Antibody mutations at the interface with flagellar protein FlbD

Target, FlbD from Bacillales: MITLTNFKGDTFTLNAMYIEKVESLPDTTITLVNGKKYFVKETEKEVSKLSQRFYEKIGMLPWHQQVGEESGK

Starting antibody Fv: VH: QITLKESGPTLVKPTQTLTLTCTVSGFSLTDYRVHWIRQPPGKALEWLGVIYAGGYSAYNAAFMSRLTITKDNSKNQVVLTMNNMDPVDTATYYCAREDKKSGTSDYWGQGTLVTVSS VL: DIQMTQSPSSLSASVGDRVTITCKASQDIDDALAWYQQKPGKAPKLLIYDASNRATGVPDRFSGSGYGTDFTFTISSLQPEDIATYFCQQVFSFRRTFGQGTKLEIK

Predicted complex (target, then binder):
Amino acid sequence: MITLTNFKGDTFTLNAMYIEKVESLPDTTITLVNGKKYFVKETEKEVSKLSQRFYEKIGMLPWHQQVGEESGK
Amino acid sequence: QITLKESGPTLVKPTQTLTLTCTVSGFSLTDYRVHWIRQPPGKALEWLGVIYAGGYSAYNAAFMSRLTITKDNSKNQVVLTMNNMDPVDTATYYCAREDKKSGTSDYWGQGTLVTVSS
Amino acid sequence: DIQMTQSPSSLSASVGDRVTITCKASQDIDDALAWYQQKPGKAPKLLIYDASNRATGVPDRFSGSGYGTDFTFTISSLQPEDIATYFCQQVFSFRRTFGQGTKLEIK
């Protein structure tokens, strides 16, 4: 689960496995695979990084690629 | 031509509320975010907050209790309101447009110096 | 919040010198770093975005590099008109933060 901030200023948690895309429309919009949309204060880069860290923790990224990214090569 | 211009009082007494208006031209507030940044004389830039295209705002945690940013899309105006002004709040106040692609401040107003003194 | 530590705080150099300014983030910000130039009495001007990309109209002598936490800004051959204060800014978080600035003087 990743923690995000809605436009009301409330935090919520989202299962990053269900994120289909993140885009600026013009504010950061998360579209889930079921078509549901969330508008968040976080930047696209923030959401992408949070999702990457989540995938690494649950083992969705290959060990070799995961180690290289974390170590900076 | 993209422009931003800050306007409002240049002198405010301690405890008073500051209201500044950023008037924009050459872009729509429904398409772009606008930031407020200040700079005390001879000191570093300090980010105050942003108003999103959707009309919501986010603030520097140090100012959340006394800072409000609003806008009127039809008037091309972004308004900063800061309560309980103190002499340490003396600074040049800027508004700046956020670039959609990079998220950086690509166009800035000229700034307005606000002096807070008795 | 993400803290940006910029160094040096001031720098004196001669025309034609190579000038290097560094900026360190308190956490990984990928390439989400901007560099601004502020001439005396003026608003800041964007020079570099995404750590290494020059903004439109910015001379080739200005460059940036870095990824993650450690970032470098370079002027390859200092010119008289480059007298300014230079700021880094992280744009990774929606709560932006600036470095403390580097005042550049010509000796």

Residues are numbered sequentially along each chain. The site on FlbD combined loop residues (Phe7, Lys8, Pro26, Asp27 and Lys41 to Thr43) with helical Lys45, Glu46 and Lys49. The heavy chain met the loops, mostly through CDR-H2, while the light chain covered the stretch from Lys41 to Lys49. All structures and binding changes were predicted computationally, and none was confirmed by measurement. Each trial modified the incumbent, the best design so far.

Trial 1. Heavy-chain Y56F removed the hydroxyl from a tyrosine lying against target Phe7. The variant's predicted binding was on par with that of the incumbent, which stayed. The new ring still met Phe7, suggesting that the hydroxyl added little.

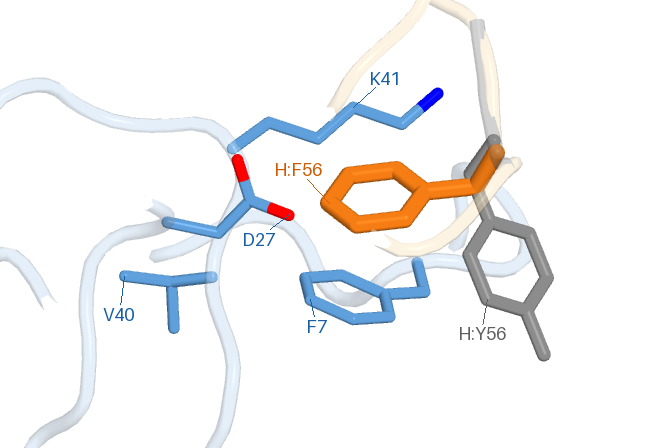
Heavy-chain Y56F, with the old side chain gray, the new one orange, and target Phe7, Asp27, Val40 and Lys41 blue. In every panel, a dashed line is a polar contact in that particular model; the text counts only contacts that most of the models share.

Trial 2. Heavy-chain Y52Q+Y56M replaced two CDR-H2 rings: Tyr52 touched target Asp27 and Lys41 and hydrogen-bonded to the latter's backbone, while Tyr56 touched target Phe7. Judged against the incumbent, the pair diminished predicted binding and was dropped. No reliable pose emerged. Lost packing was a plausible cause, but neither mutation was tested alone.

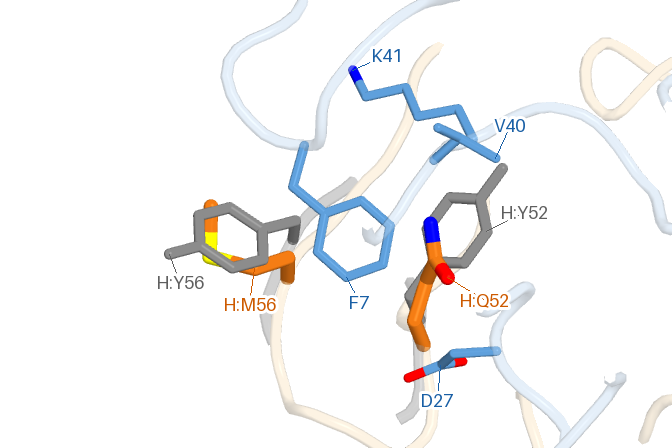
Heavy-chain Y52Q+Y56M beside target Phe7, Asp27 and Lys41.

Trial 3. Heavy-chain Y52W enlarged the ring resting against target Asp27 and Lys41. With it installed, the antibody was predicted to be a far inferior binder, so tyrosine stayed. The complex could not be modelled confidently; the indole may have been too bulky for this space.

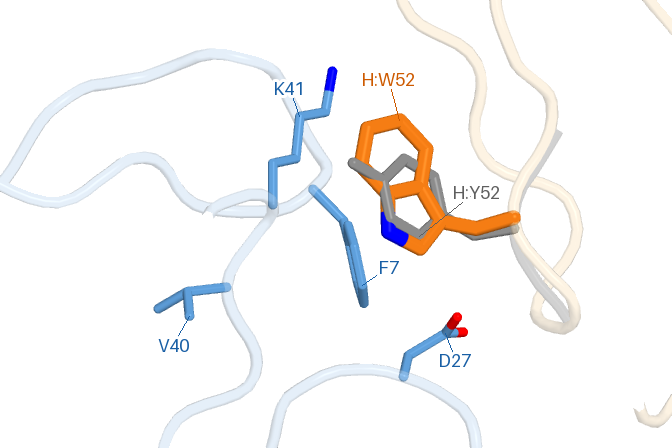
Heavy-chain Y52W beside target Phe7, Asp27 and Lys41.

Trial 4. Heavy-chain R33T + light-chain A32D changed a CDR-H1 arginine, which salt-bridged target Asp27 and hydrogen-bonded to the Pro26 backbone, and a CDR-L1 alanine that grazed target Lys45. The expected effect was much weaker binding, and both were discarded. The new contacts were uncertain. Threonine is short and uncharged, so losing the salt bridge was a likely cost, though the aspartate may also have hurt.

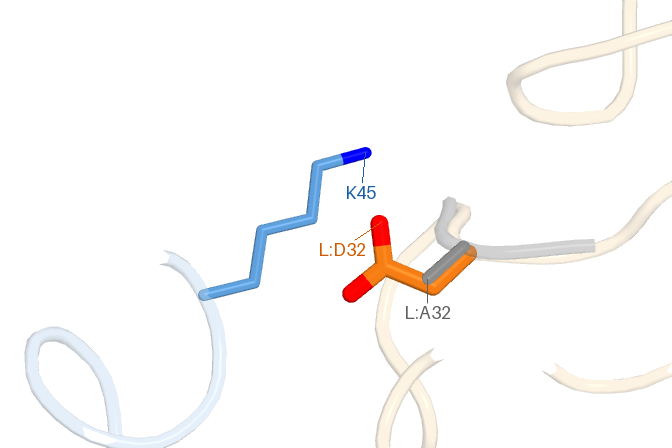
Light-chain A32D near target Lys45, overlaid on the earlier design's pose.

Trial 5. In heavy-chain A53S + light-chain F94E, the original alanine touched target Pro26 and the CDR-L3 phenylalanine touched target Lys41 and Glu42; their backbones hydrogen-bonded to target Asp27 and Glu46, respectively. This variant was computed to be a much weaker binder and was rejected. It had no dependable pose, but a carboxylate near acidic Glu42 and Glu46 could have been repelled.

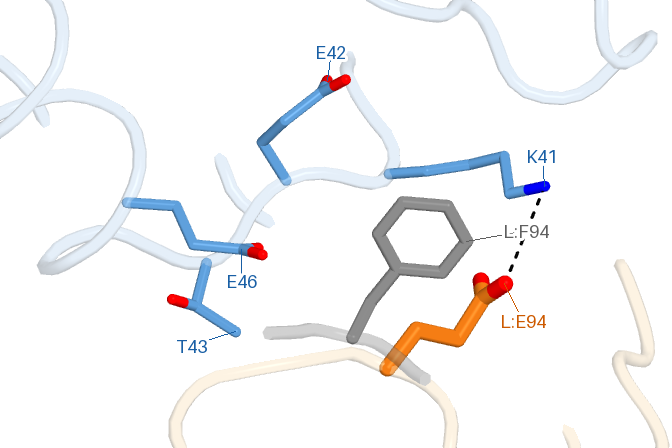
Light-chain F94E with target Lys41, Glu42, Thr43 and Glu46.

Trial 6. Heavy-chain G54A + light-chain D30I altered a glycine whose backbone hydrogen-bonded to target Asp27 and a CDR-L1 aspartate salt-bridged to target Lys49. Predicted binding was stronger than the incumbent's, and both mutations were carried forward. Heavy-chain Ala54 kept the hydrogen bond and reached target Phe7, while light-chain Ile30 gave up the salt bridge and lay against target Lys45 and Lys49. Added nonpolar contact, with the ring or the lysines' hydrocarbon stems, may explain the gain.

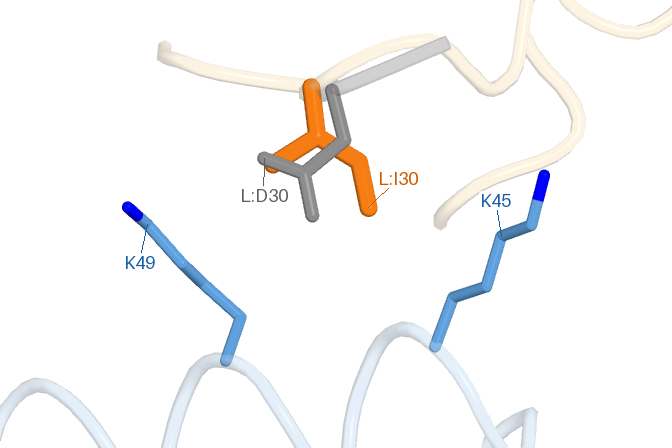
Light-chain D30I with target Lys45 and Lys49.

Trial 7. Heavy-chain S57G + light-chain F94Y changed a serine whose backbone hydrogen-bonded to target Lys41 and the ring against target Lys41 and Glu42. The pair conferred improved predicted binding, making this variant the incumbent. Both positions kept their contacts, which left the gain unexplained and attributable to neither mutation alone.

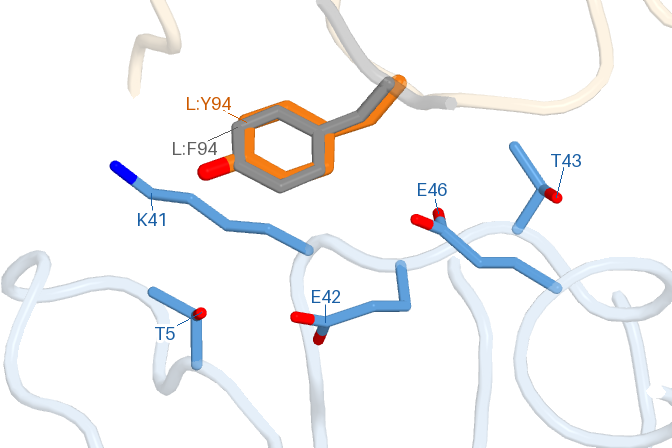
Light-chain F94Y with target Lys41, Glu42 and neighbouring residues.

Trial 8. Heavy-chain A53N + light-chain Y94R replaced the alanine at target Pro26 and Asp27 and the tyrosine at target Lys41 and Glu42. With both installed, the antibody was modelled as a far inferior binder and was set aside. The asparagine kept alanine's contacts, but the arginine no longer reached Glu42, and heavy-chain Ala58 left target Lys41. These losses may have outweighed gains elsewhere, including heavy-chain Tyr56 meeting target Lys8.

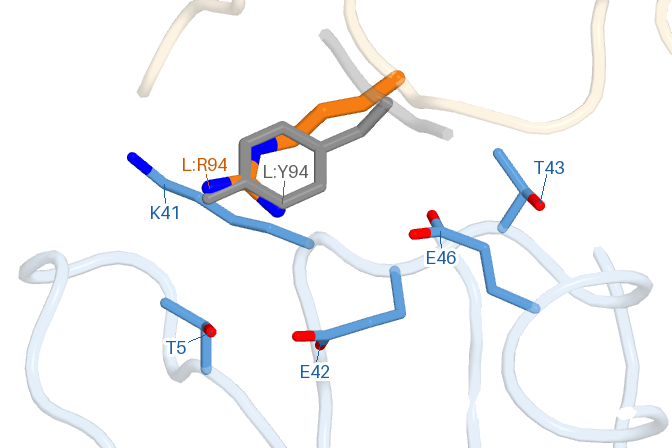
Light-chain Y94R with target Lys41, Glu42 and neighbouring residues.

Trial 9. Light-chain I30R+Y94Q exchanged the isoleucine against target Lys45 and Lys49 and the tyrosine against target Lys41 and Glu42. The predicted effect was far weaker binding, so the incumbent stood. The arginine only skimmed the helix, the glutamine lacked the Glu42 contact, and heavy-chain Ala58 again left Lys41. Repulsion from the lysines and loss of the ring were both plausible causes.

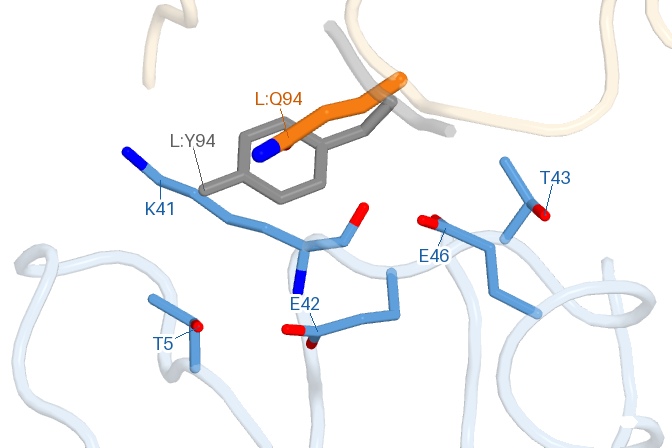
Light-chain Y94Q with target Lys41, Glu42 and neighbouring residues.

Trial 10. Light-chain V91S put a polar residue in place of a CDR-L3 valine that only brushed target Thr43. The variant was predicted to be an equally effective binder and was not adopted. Serine's contact was just as faint, suggesting a peripheral position.

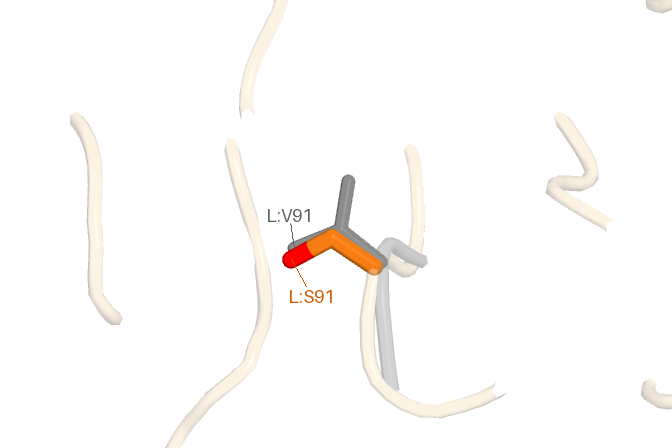
Light-chain V91S, with no target residue close enough to draw.

Trial 11. Heavy-chain T30W + light-chain R96Q changed residues in marginal contact with target Pro26 and Thr43, respectively. Computed binding was about level with that of the incumbent, which remained. Neither new side chain engaged the target steadily, which probably explained the tolerance.

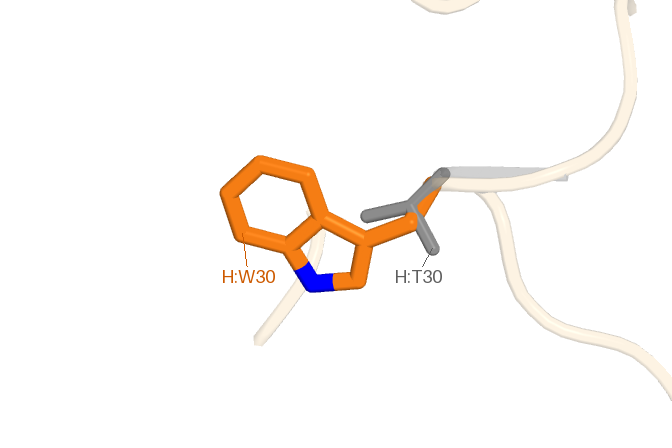
Heavy-chain T30W, with no target residue near enough to show.

Trial 12. Light-chain D50S+F92L replaced a CDR-L2 aspartate salt-bridged to target Lys45 and a CDR-L3 ring spanning target Lys45, Glu46 and Lys49. Judged against the incumbent, the pair conferred no clear change in predicted binding and was not kept. Serine lost the bridge; leucine lost Lys49 but retained the other packing and a backbone hydrogen bond to target Thr43. Light-chain Asp28 traded its Lys49 salt bridge for a backbone hydrogen bond. The remaining contacts apparently sufficed.

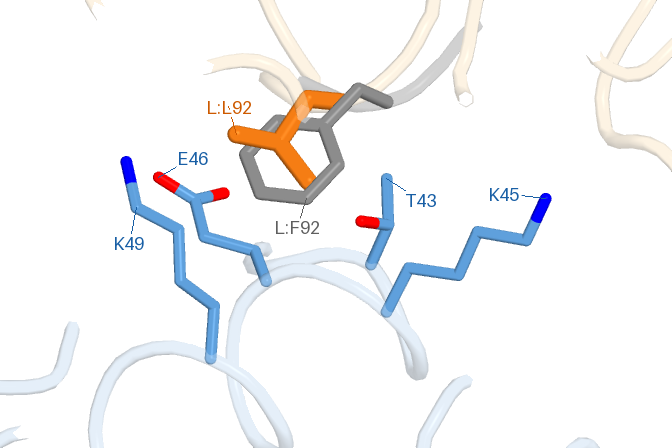
Light-chain F92L with target Thr43, Lys45, Glu46 and Lys49.

Trial 13. Heavy-chain Y52L replaced a tyrosine that by now touched target Phe7 as well as Asp27 and Lys41. With leucine installed, the antibody was predicted to be a superior binder and became the incumbent. Leucine kept only the Phe7 contact, forfeiting the hydrogen bond to Lys41, while heavy-chain Arg33 gained packing against target Pro26. A smaller hydrophobic side chain may have let its neighbours settle closer.

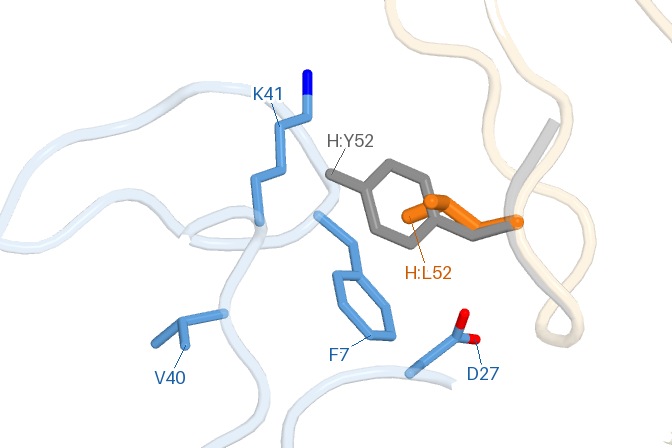
Heavy-chain Y52L beside target Phe7, Asp27 and Lys41.

Trial 14. Light-chain V91T revisited the valine at the edge of target Thr43. Binding was expected to be neither stronger nor weaker, and valine stayed. Threonine also made scant contact, suggesting, as serine had, that this position contributed little.

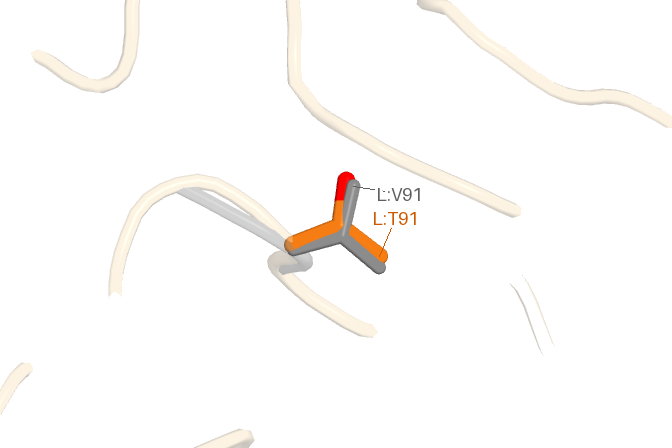
Light-chain V91T, with no target residue close enough to draw.

Trial 15. Heavy-chain L52P+A53S changed the leucine against target Phe7 and the alanine at target Pro26 and Asp27. The variant was predicted to be a much weaker binder and was rejected. Both positions kept their contacts, but heavy-chain Arg33 lost its hydrogen bond to the Pro26 backbone. Proline may have strained CDR-H2, or serine, also present in trial 5, may have suited nonpolar Pro26 poorly.

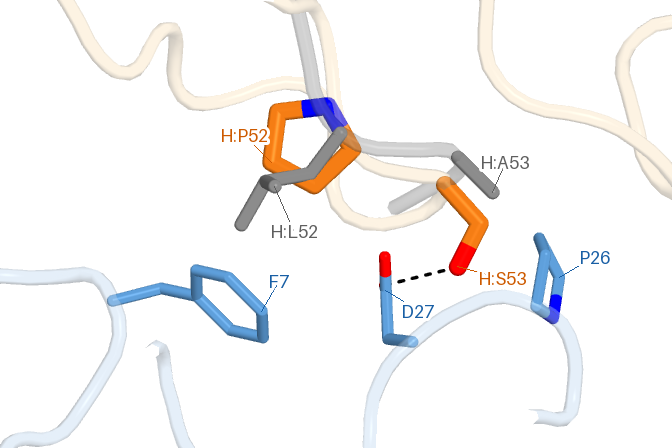
Heavy-chain L52P+A53S with target Phe7, Pro26 and Asp27.

Trial 16. Heavy-chain Y56R + light-chain F92H replaced the tyrosine on target Phe7 and the phenylalanine across target Lys45, Glu46 and Lys49. Predicted binding was far weaker than that of the incumbent, which was retained. No trustworthy pose was available, but greater polarity at either position could have disrupted packing.

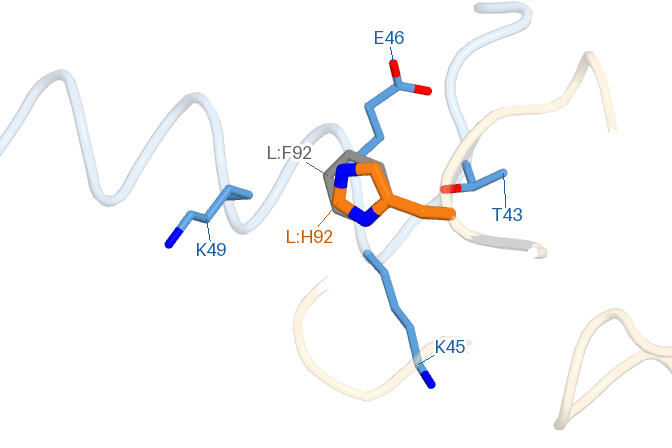
Light-chain F92H overlaid on the earlier design's pose, with target Thr43, Lys45, Glu46 and Lys49.

The best design came from trial 13 and carried heavy-chain Y52L+G54A+S57G and light-chain D30I+F94Y. Its interface was modelled with confidence, and its predicted binding was far stronger than the starting antibody's.

Final design: VH: QITLKESGPTLVKPTQTLTLTCTVSGFSLTDYRVHWIRQPPGKALEWLGVILAAGYGAYNAAFMSRLTITKDNSKNQVVLTMNNMDPVDTATYYCAREDKKSGTSDYWGQGTLVTVSS VL: DIQMTQSPSSLSASVGDRVTITCKASQDIIDALAWYQQKPGKAPKLLIYDASNRATGVPDRFSGSGYGTDFTFTISSLQPEDIATYFCQQVFSYRRTFGQGTKLEIK

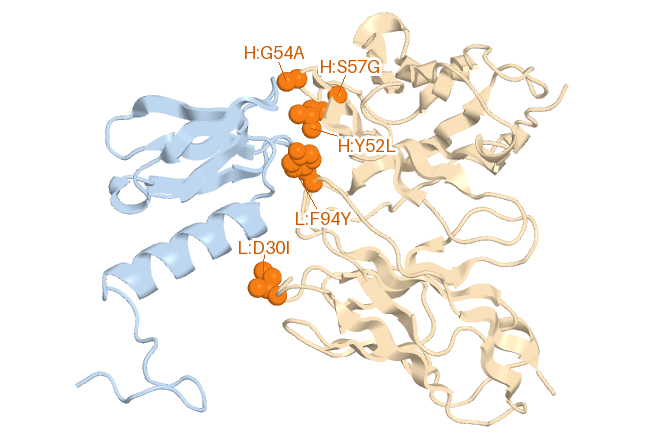
The final complex, with FlbD pale blue, the antibody pale orange and side chains differing from the start as orange spheres.

On the heavy chain, the predictions favored nonpolar cover for target Phe7: leucine at 52, alanine at 54 and either tyrosine or phenylalanine at 56. Only the leucine's benefit was isolated. Heavy-chain Arg33, Ala53 and the CDR-H2 backbone held target Pro26 and Asp27.

On the light chain, they favored an aromatic residue at 94 against target Lys41, and hydrophobic residues at 30 and 92 along the helix. Light-chain Asp28, Asp31 and Asp50 paired with the helical lysines, although the bridges from 28 and 50 appeared dispensable. Light-chain 91 and 96 and heavy-chain 30 tolerated the substitutions tried without benefit.

The predictions argued most directly against tryptophan at heavy-chain 52. On the less certain evidence of paired mutations, they also disfavored losing heavy-chain Arg33, or placing glutamine or proline at heavy-chain 52, polar residues at 53, or methionine or arginine at 56. On the light chain, the same caution applied to arginine at 30, aspartate at 32, histidine at 92, and glutamate, glutamine or arginine at 94.